Researcher: A loop arginine, just ahead of a helix, stands out at this site, where it meets two acidic side chains of a nanobody binder. The target is a DUF1285 domain-containing protein from Alphaproteobacteria.

Target sequence: MTDLLSLAADLSAARDDAPLPVERWNPERCGAMDLVIRADGTWVHEGRPIARSALVRLFSRVLRRDEGGFVLVTPAEKLEIEVEDAPFLAVDVDRTEAGYAFRTNVGDVVTAGPDHPLTVRPSEAAGTEVAYVLVRGGLEARLSRAVWFRLLEEEAQTEEDGTVFVESGGTRFVLGRTT

Starting nanobody: QVQLQESGGGLVQAGGSLRLSCAASGNLSDYAIFGWYRQAPGKERELVASIFILGLTAYADSVKGRFTISRDNAKNTVYLQMNSLKPEDTAVYYCAAILLYDDDDDDDDDVEFEYWGQGTQVTVSS

Co-folded model of the target and the binder:
Amino acid sequence: MTDLLSLAADLSAARDDAPLPVERWNPERCGAMDLVIRADGTWVHEGRPIARSALVRLFSRVLRRDEGGFVLVTPAEKLEIEVEDAPFLAVDVDRTEAGYAFRTNVGDVVTAGPDHPLTVRPSEAAGTEVAYVLVRGGLEARLSRAVWFRLLEEEAQTEEDGTVFVESGGTRFVLGRTT
Amino acid sequence: QVQLQESGGGLVQAGGSLRLSCAASGNLSDYAIFGWYRQAPGKERELVASIFILGLTAYADSVKGRFTISRDNAKNTVYLQMNSLKPEDTAVYYCAAILLYDDDDDDDDDVEFEYWGQGTQVTVSS
């Protein structure tokens, strides 16, 4: 589909089940865009937030992780952007039969498991350890504080050795340790 | 304020060419999407071409291969190059735009063109 208005209309219908083949696009025109994805999930263009969620979802469909950073890419152009921590924010989590399903600020839903690992690691932007879930194509969602605490308080299990974990998608994910 | 001003319309013989211009206020980087619409007498307004900030273009089937939308960031101008014109291309042509910036964070909105020029008449004689 090459119709920009059709693409925007698809996002208005809240469809997020058809990934675009961004990995295949290698346009001749390359540049940079003054766009920052903040750690809190806000998209800021030239110092101003993009408040229209439909446009944020549209841009998220053409986001790609390249060597050395992140780009927005189409068959026509590739523009380097800045991402403070992770490109997505997980804003909700639900328990399902398959495990823990995370929903992002841009409408992706993924269940933690072998294809969507949940990891905890130090974050420069946060100055502390932060949890992430892999969404697609090397793009991760940072867990919001609310999602993190819900996971820890309502779902996590603790082993005798102090290891805190959850099981999802048939896989065990370590969240941390008790003192 | 957003201001869009079309120019370049006129009378042309069938088979001829015409280039429409849309001068946009501010920087083109402030706009997510530009579109060219047309409205012929007694017909509904129709989108004929659009261009996305990341360079993607789209065209109505009736103009594919004949019309080309482009932009020139240095001139803050979007163009519609119209070749092989037909009498059925006769219409008022409008430039339209969607901004990147909006105070509305409503999650249910369609992406609709919000800003419109006054239009320029294109007449293609047989």

Modeller: That arginine is the target's Arg52, with each chain numbered sequentially rather than by an antibody scheme. Every structure and binding effect here is a computational prediction, not a measurement.

Researcher: Is threonine in place of the binder's Ser29 predicted to improve on the start?

Modeller: No, they are roughly equal. In CDR1, either small hydroxyl side chain only grazes target His45 and Glu46. The start remains the running best.

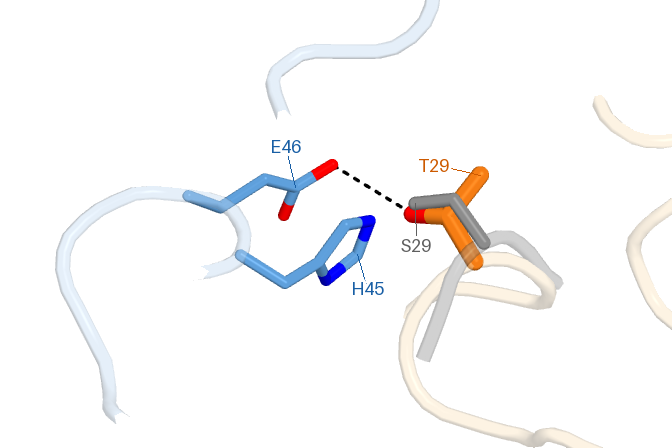
Threonine in place of Ser29 near target His45 and Glu46, with the old side chain gray, the new one orange and target residues blue. Here and below, any dashes link polar atoms that lie close in one sampled model; the text goes by what most predictions agree on, which may be fewer bonds.

Researcher: Which way does binding move with serine in place of Ala58?

Modeller: Neither way, by prediction. This CDR2 alanine brushes target Leu4 and serine makes no lasting contact, so little seems at stake. Alanine stays.

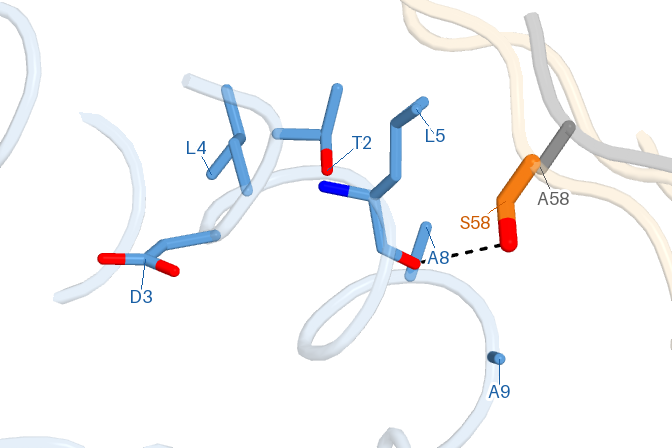
Serine in place of Ala58, with target Asp3, Leu4 and Leu5.

Researcher: True or false: isoleucine in place of Ser29, with phenylalanine in place of Tyr101, weakens binding.

Modeller: True, predicted binding is far worse, and both are dropped. Tyr101 in CDR3 hydrogen-bonds to target His45 and lies against it and Arg48. Both replacements remove a hydroxyl, but the variant has no reliable pose, and I cannot separate their effects.

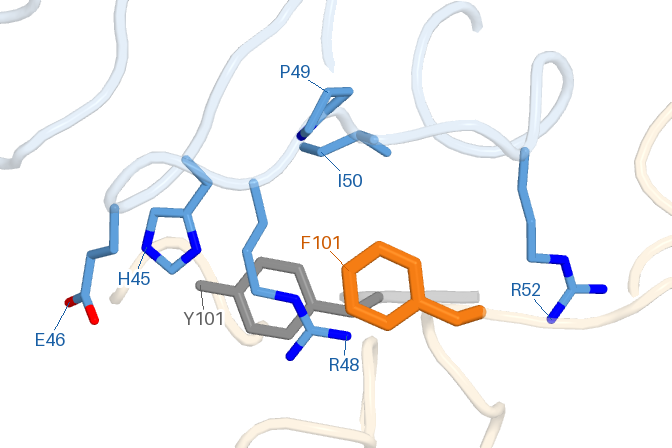
Phenylalanine in place of Tyr101, with target His45, Glu46 and Arg48.

Researcher: Keep, cut or indifferent: leucine in place of Phe52, with tyrosine in place of Asp104?

Modeller: Indifferent; predicted binding is flat, so neither carries forward. In CDR2, leucine retains the ring's contact with target Phe59 but loses Leu58. In CDR3, Asp104 skims target Ala51, while tyrosine finds no steady partner. Binder Tyr101 loses contacts with target His45, perhaps offset by binder Leu100 reaching target Ile50.

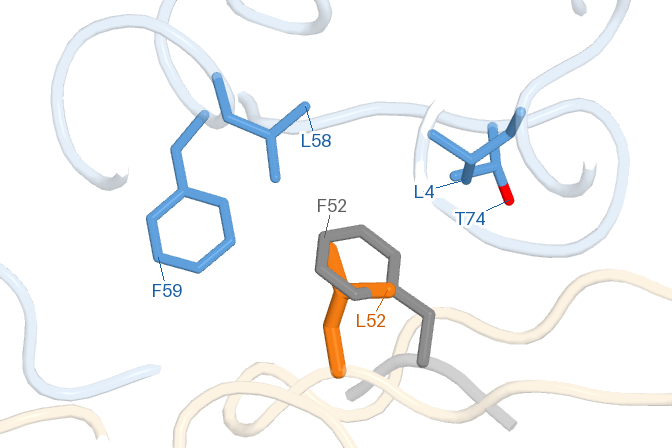
Leucine in place of Phe52, with target Leu58 and Phe59.

Researcher: How does serine in place of Tyr101 affect the favourability of binding?

Modeller: It is predicted to be unaffected. Serine gives up the contacts with target His45 and Arg48 and merely grazes Pro49. Tyrosine stays, though its hydrogen bonds look dispensable here.

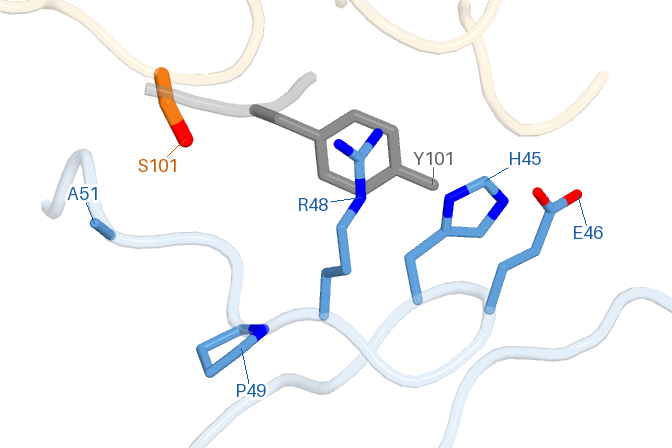
Serine in place of Tyr101, with target His45, Arg48 and Pro49.

Researcher: Rank tyrosine in place of Leu56 against the running best.

Modeller: The variant is predicted to bind more strongly and becomes the running best. This CDR2 position still rests against target Leu4 and Thr74, and now also Pro75. Aromatic rings pack well against proline, which may explain the gain.

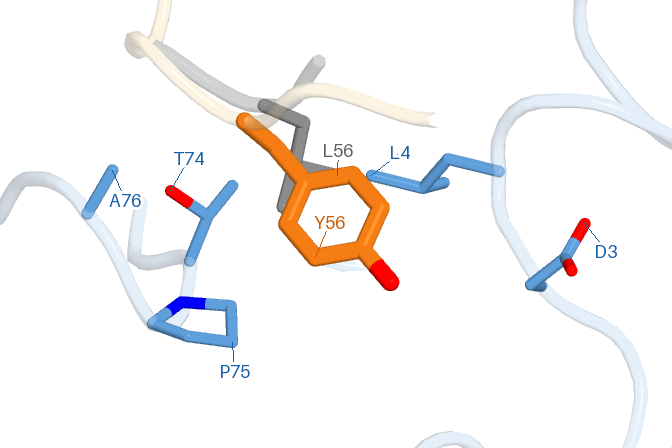
Tyrosine in place of Leu56, with target Leu4, Thr74 and Pro75.

Researcher: Is tryptophan in place of Asp109, with glutamate in place of Val111, an improvement?

Modeller: No, a predicted step backward, so both CDR3 replacements go. Asp109 forms a salt bridge with target Arg57 and a hydrogen bond with Ser53; tryptophan instead leans on Arg52. Val111 nestles against target Leu11, Arg52 and Ala54, whereas glutamate hardly reaches Leu4. Binder Leu99 also loses its backbone hydrogen bond to target Arg52. The lost charge pair or the lost nonpolar packing could be responsible.

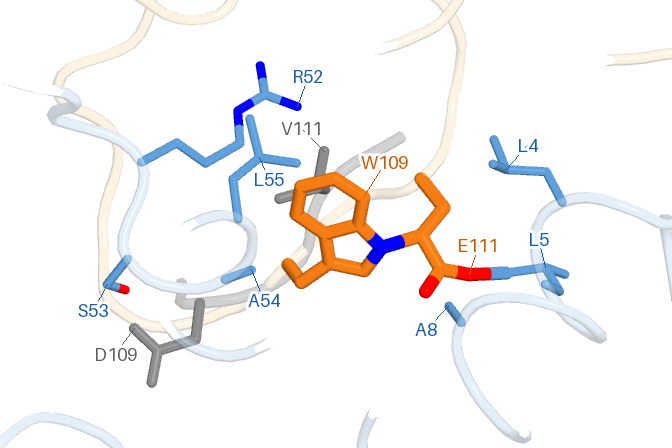
Tryptophan in place of Asp109 and glutamate in place of Val111, with target Arg52, Ser53 and Ala54.

Researcher: In which direction does valine in place of Ile33 take binding?

Modeller: No change is predicted, so isoleucine stays. The shorter CDR1 side chain loses target Ala8. Binder Val111 also leaves target Arg52 and Ala54, while binder Leu100 gains target Ile50, possibly compensating.

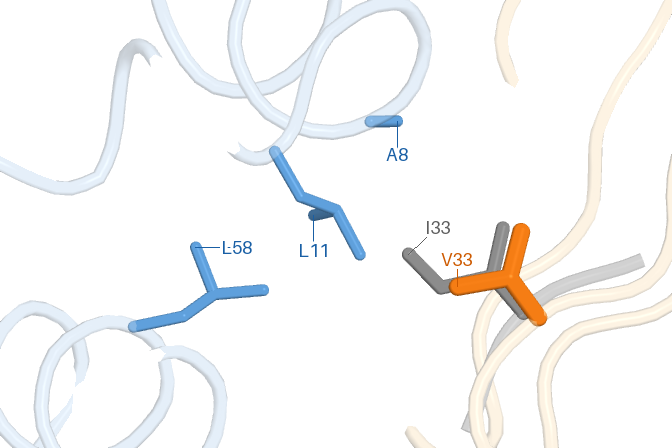
Valine in place of Ile33, with target Ala8, Leu11 and Leu58.

Researcher: True or false: with aspartate in place of Ile98, the nanobody binds less well.

Modeller: True, far less well by prediction, and it is discarded. This CDR3 isoleucine lightly touches target Leu11 and Arg52. Aspartate gains a salt bridge to that arginine, but binder Asp102 and Glu114 lose theirs. The new charge may compete with them, or disturb a loop that isoleucine supports.

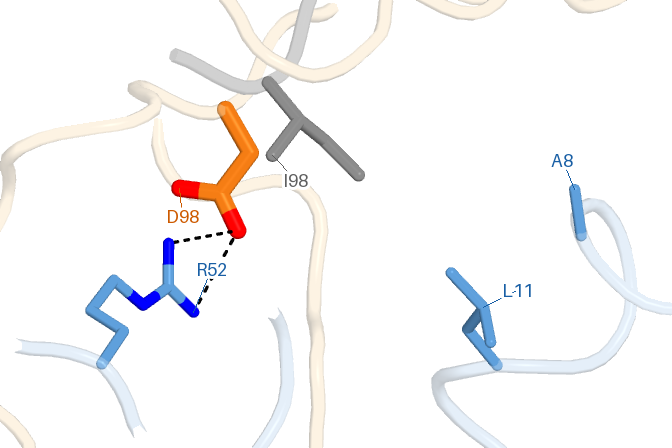
Aspartate in place of Ile98, with target Leu11 and Arg52.

Researcher: What is your call on glutamine in place of Gly55, with methionine in place of Asp102?

Modeller: Indifferent; computed binding is level, and neither is kept. In CDR2, glycine skims target Ala76 and Glu77, while glutamine packs against Arg29 and Glu77. Methionine still lies against target Arg52, without the salt bridge. Binder Arg71 and Asp109 also lose their bridges to target Glu77 and Arg57, so new packing may balance lost charge pairs.

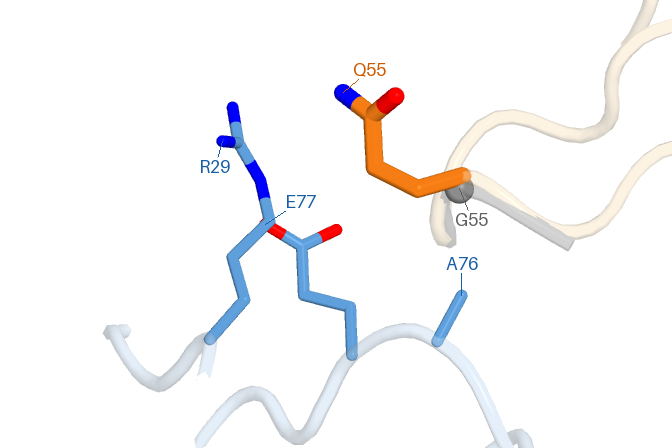
Glutamine in place of Gly55, with target Arg29, Ala76 and Glu77.

Researcher: Does binding become more or less favourable with tryptophan in place of both Leu100 and Tyr101?

Modeller: Neither, in the prediction, so the running best stands. Binder Trp100 keeps leucine's contacts with target His45 and Phe59, adds Met33 and Ile50, and hydrogen-bonds to His45. Binder Trp101 packs as tyrosine does, minus the hydrogen bond. Among other changes, binder Arg71 loses its salt bridge. There is apparently room for bulk, but no reward.

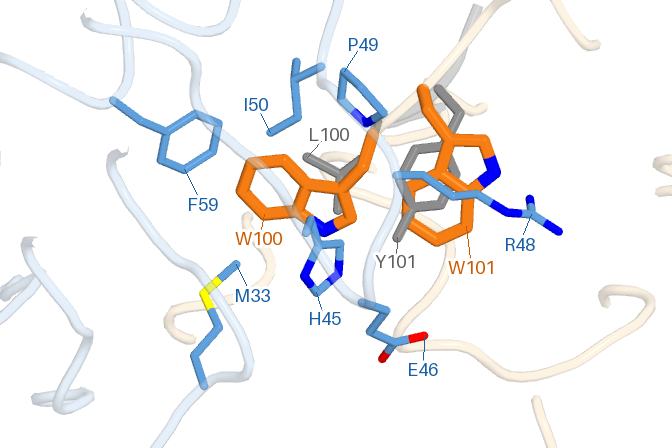
Tryptophan in place of Leu100 and Tyr101, with target Met33, His45, Arg48, Ile50 and Phe59.

Researcher: Which binds more strongly, the running best or the design with isoleucine in place of Val111?

Modeller: They are predicted to be equivalent, and valine stays. The pose shifts, and isoleucine keeps target Ala54 while trading Leu11 and Arg52 for Leu4 and Leu55. Either nonpolar side chain seems to suit these helices.

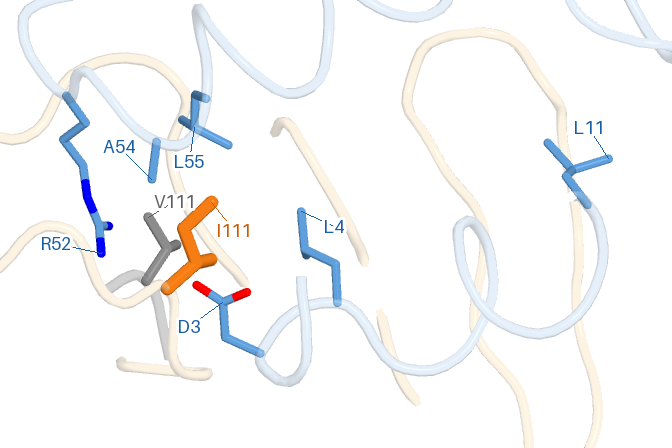
Isoleucine in place of Val111, with target Leu4, Leu11, Arg52, Ala54 and Leu55.

Researcher: Is isoleucine in place of Ser29, on its own, an improvement?

Modeller: No, it is a large predicted step backward and is dropped. In the running best, serine hydrogen-bonds to target Glu46; with isoleucine, no dependable pose emerges. This replacement could therefore account for the earlier loss alongside Phe101. Since threonine is tolerated in the starting design, I infer a preference for something small and polar.

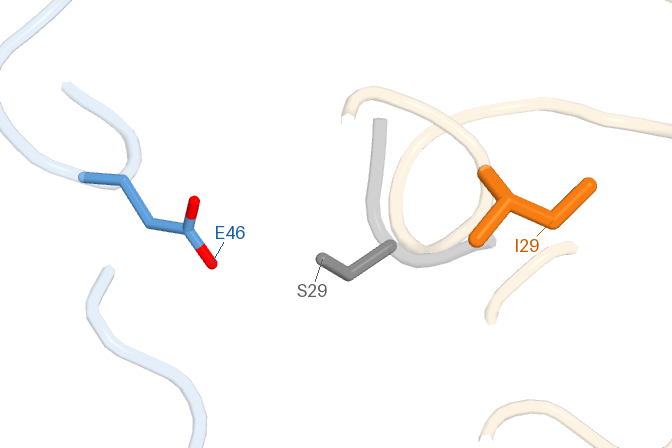
Isoleucine in place of Ser29 near target Glu46, with the variant laid onto the earlier design's pose.

Researcher: Where does binding go with leucine in place of both Tyr56 and Tyr101?

Modeller: Downward, by prediction, so both tyrosines stay. Binder Leu56 loses target Pro75, and binder Leu101 keeps target Arg48 but loses His45. Binder Ser29's hydrogen bond also disappears. The single replacements point to position 56 as the likelier cause, though this pair cannot settle it.

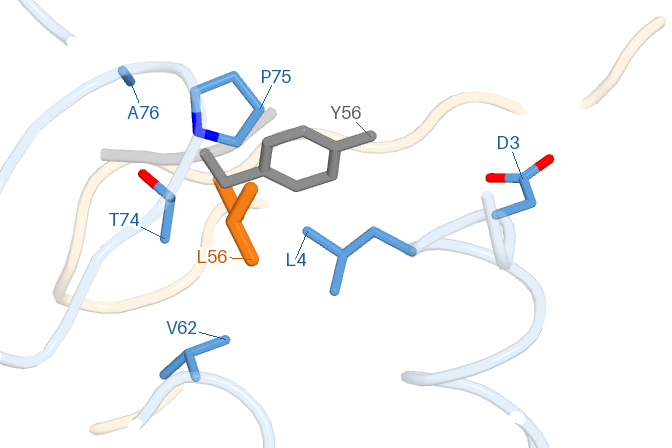
Leucine in place of Tyr56, with target Leu4, Thr74 and Pro75.

Researcher: True or false: methionine in place of Ile33, with valine in place of Asp102, weakens binding.

Modeller: False; predicted binding improves, and both enter the running best. The pose shifts, with methionine meeting target Leu7 where isoleucine meets Ala8. Valine lies against target Arg52 without aspartate's salt bridge. Flexible methionine may fit the helix better, and valine may ease crowding of negative charge in CDR3, but neither can be credited alone.

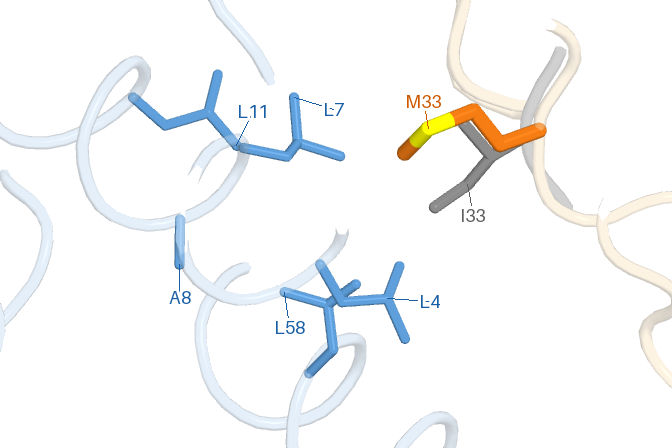
Methionine in place of Ile33, with target Leu7, Ala8 and Leu11.

Researcher: Keep, cut or indifferent: proline in place of Leu54, with serine in place of Asp104?

Modeller: Cut; predicted binding worsens. In CDR2, proline retains leucine's packing against target Leu72, Thr74 and Leu79 and adds Glu77, but the backbone hydrogen bond to Thr74 vanishes. The pose shifts: binder Phe52 leaves target Leu7 and Thr74, and binder Tyr56 trades target Asp10 for Trp25. Neither residue at binder position 104 holds a contact, so I suspect proline, which is rigid and lacks a backbone amide hydrogen.

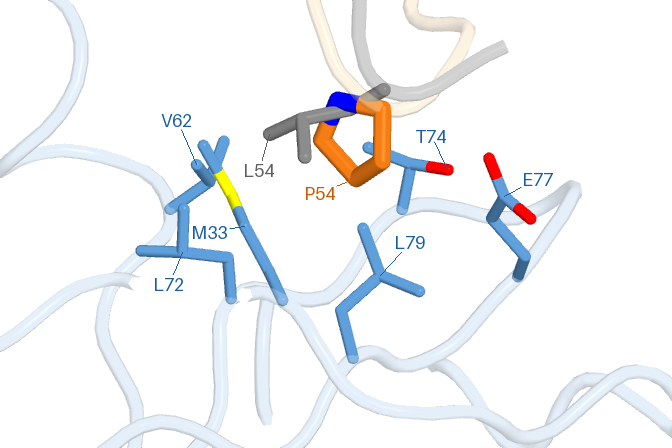
Proline in place of Leu54, with target Leu72, Thr74, Glu77 and Leu79.

Researcher: Which design is best overall?

Modeller: The one carrying Met33, Tyr56 and Val102. It is predicted to bind better than the start, with moderate confidence in its interface.

Final nanobody: QVQLQESGGGLVQAGGSLRLSCAASGNLSDYAMFGWYRQAPGKERELVASIFILGYTAYADSVKGRFTISRDNAKNTVYLQMNSLKPEDTAVYYCAAILLYVDDDDDDDDVEFEYWGQGTQVTVSS

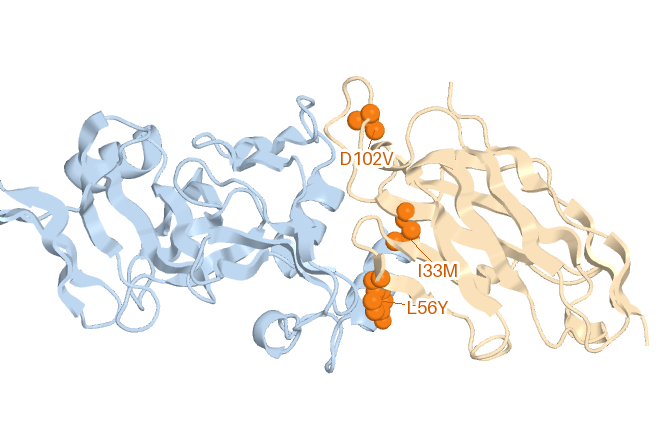
The final complex, with the target pale blue, the binder pale orange and side chains that differ from the start as orange spheres.

Researcher: What does this target want from a binder?

Modeller: The predictions favour a nonpolar core, with binder Phe52, Ile53 and Leu100 against target Phe59, and binder Leu54 packing and hydrogen-bonding at target Thr74. They favour tyrosine at binder position 56, which in the final pose spans target Leu7, Asp10, Leu11, Thr74 and Pro75, and the pairing of methionine at 33 with valine at 102.

Around that core, they favour a small hydroxyl side chain at binder position 29 and nonpolar ones at 98 and 111, while 101 is more forgiving. Binder Arg71, Asp109 and Glu114 pair with target Glu77, Arg57 and Arg52, though an extra salt bridge or more bulk need not help. The predictions argue most strongly against isoleucine at 29 and aspartate at 98. Proline at 54, tryptophan at 109 and glutamate at 111 also look worth avoiding, although each appears only alongside another replacement.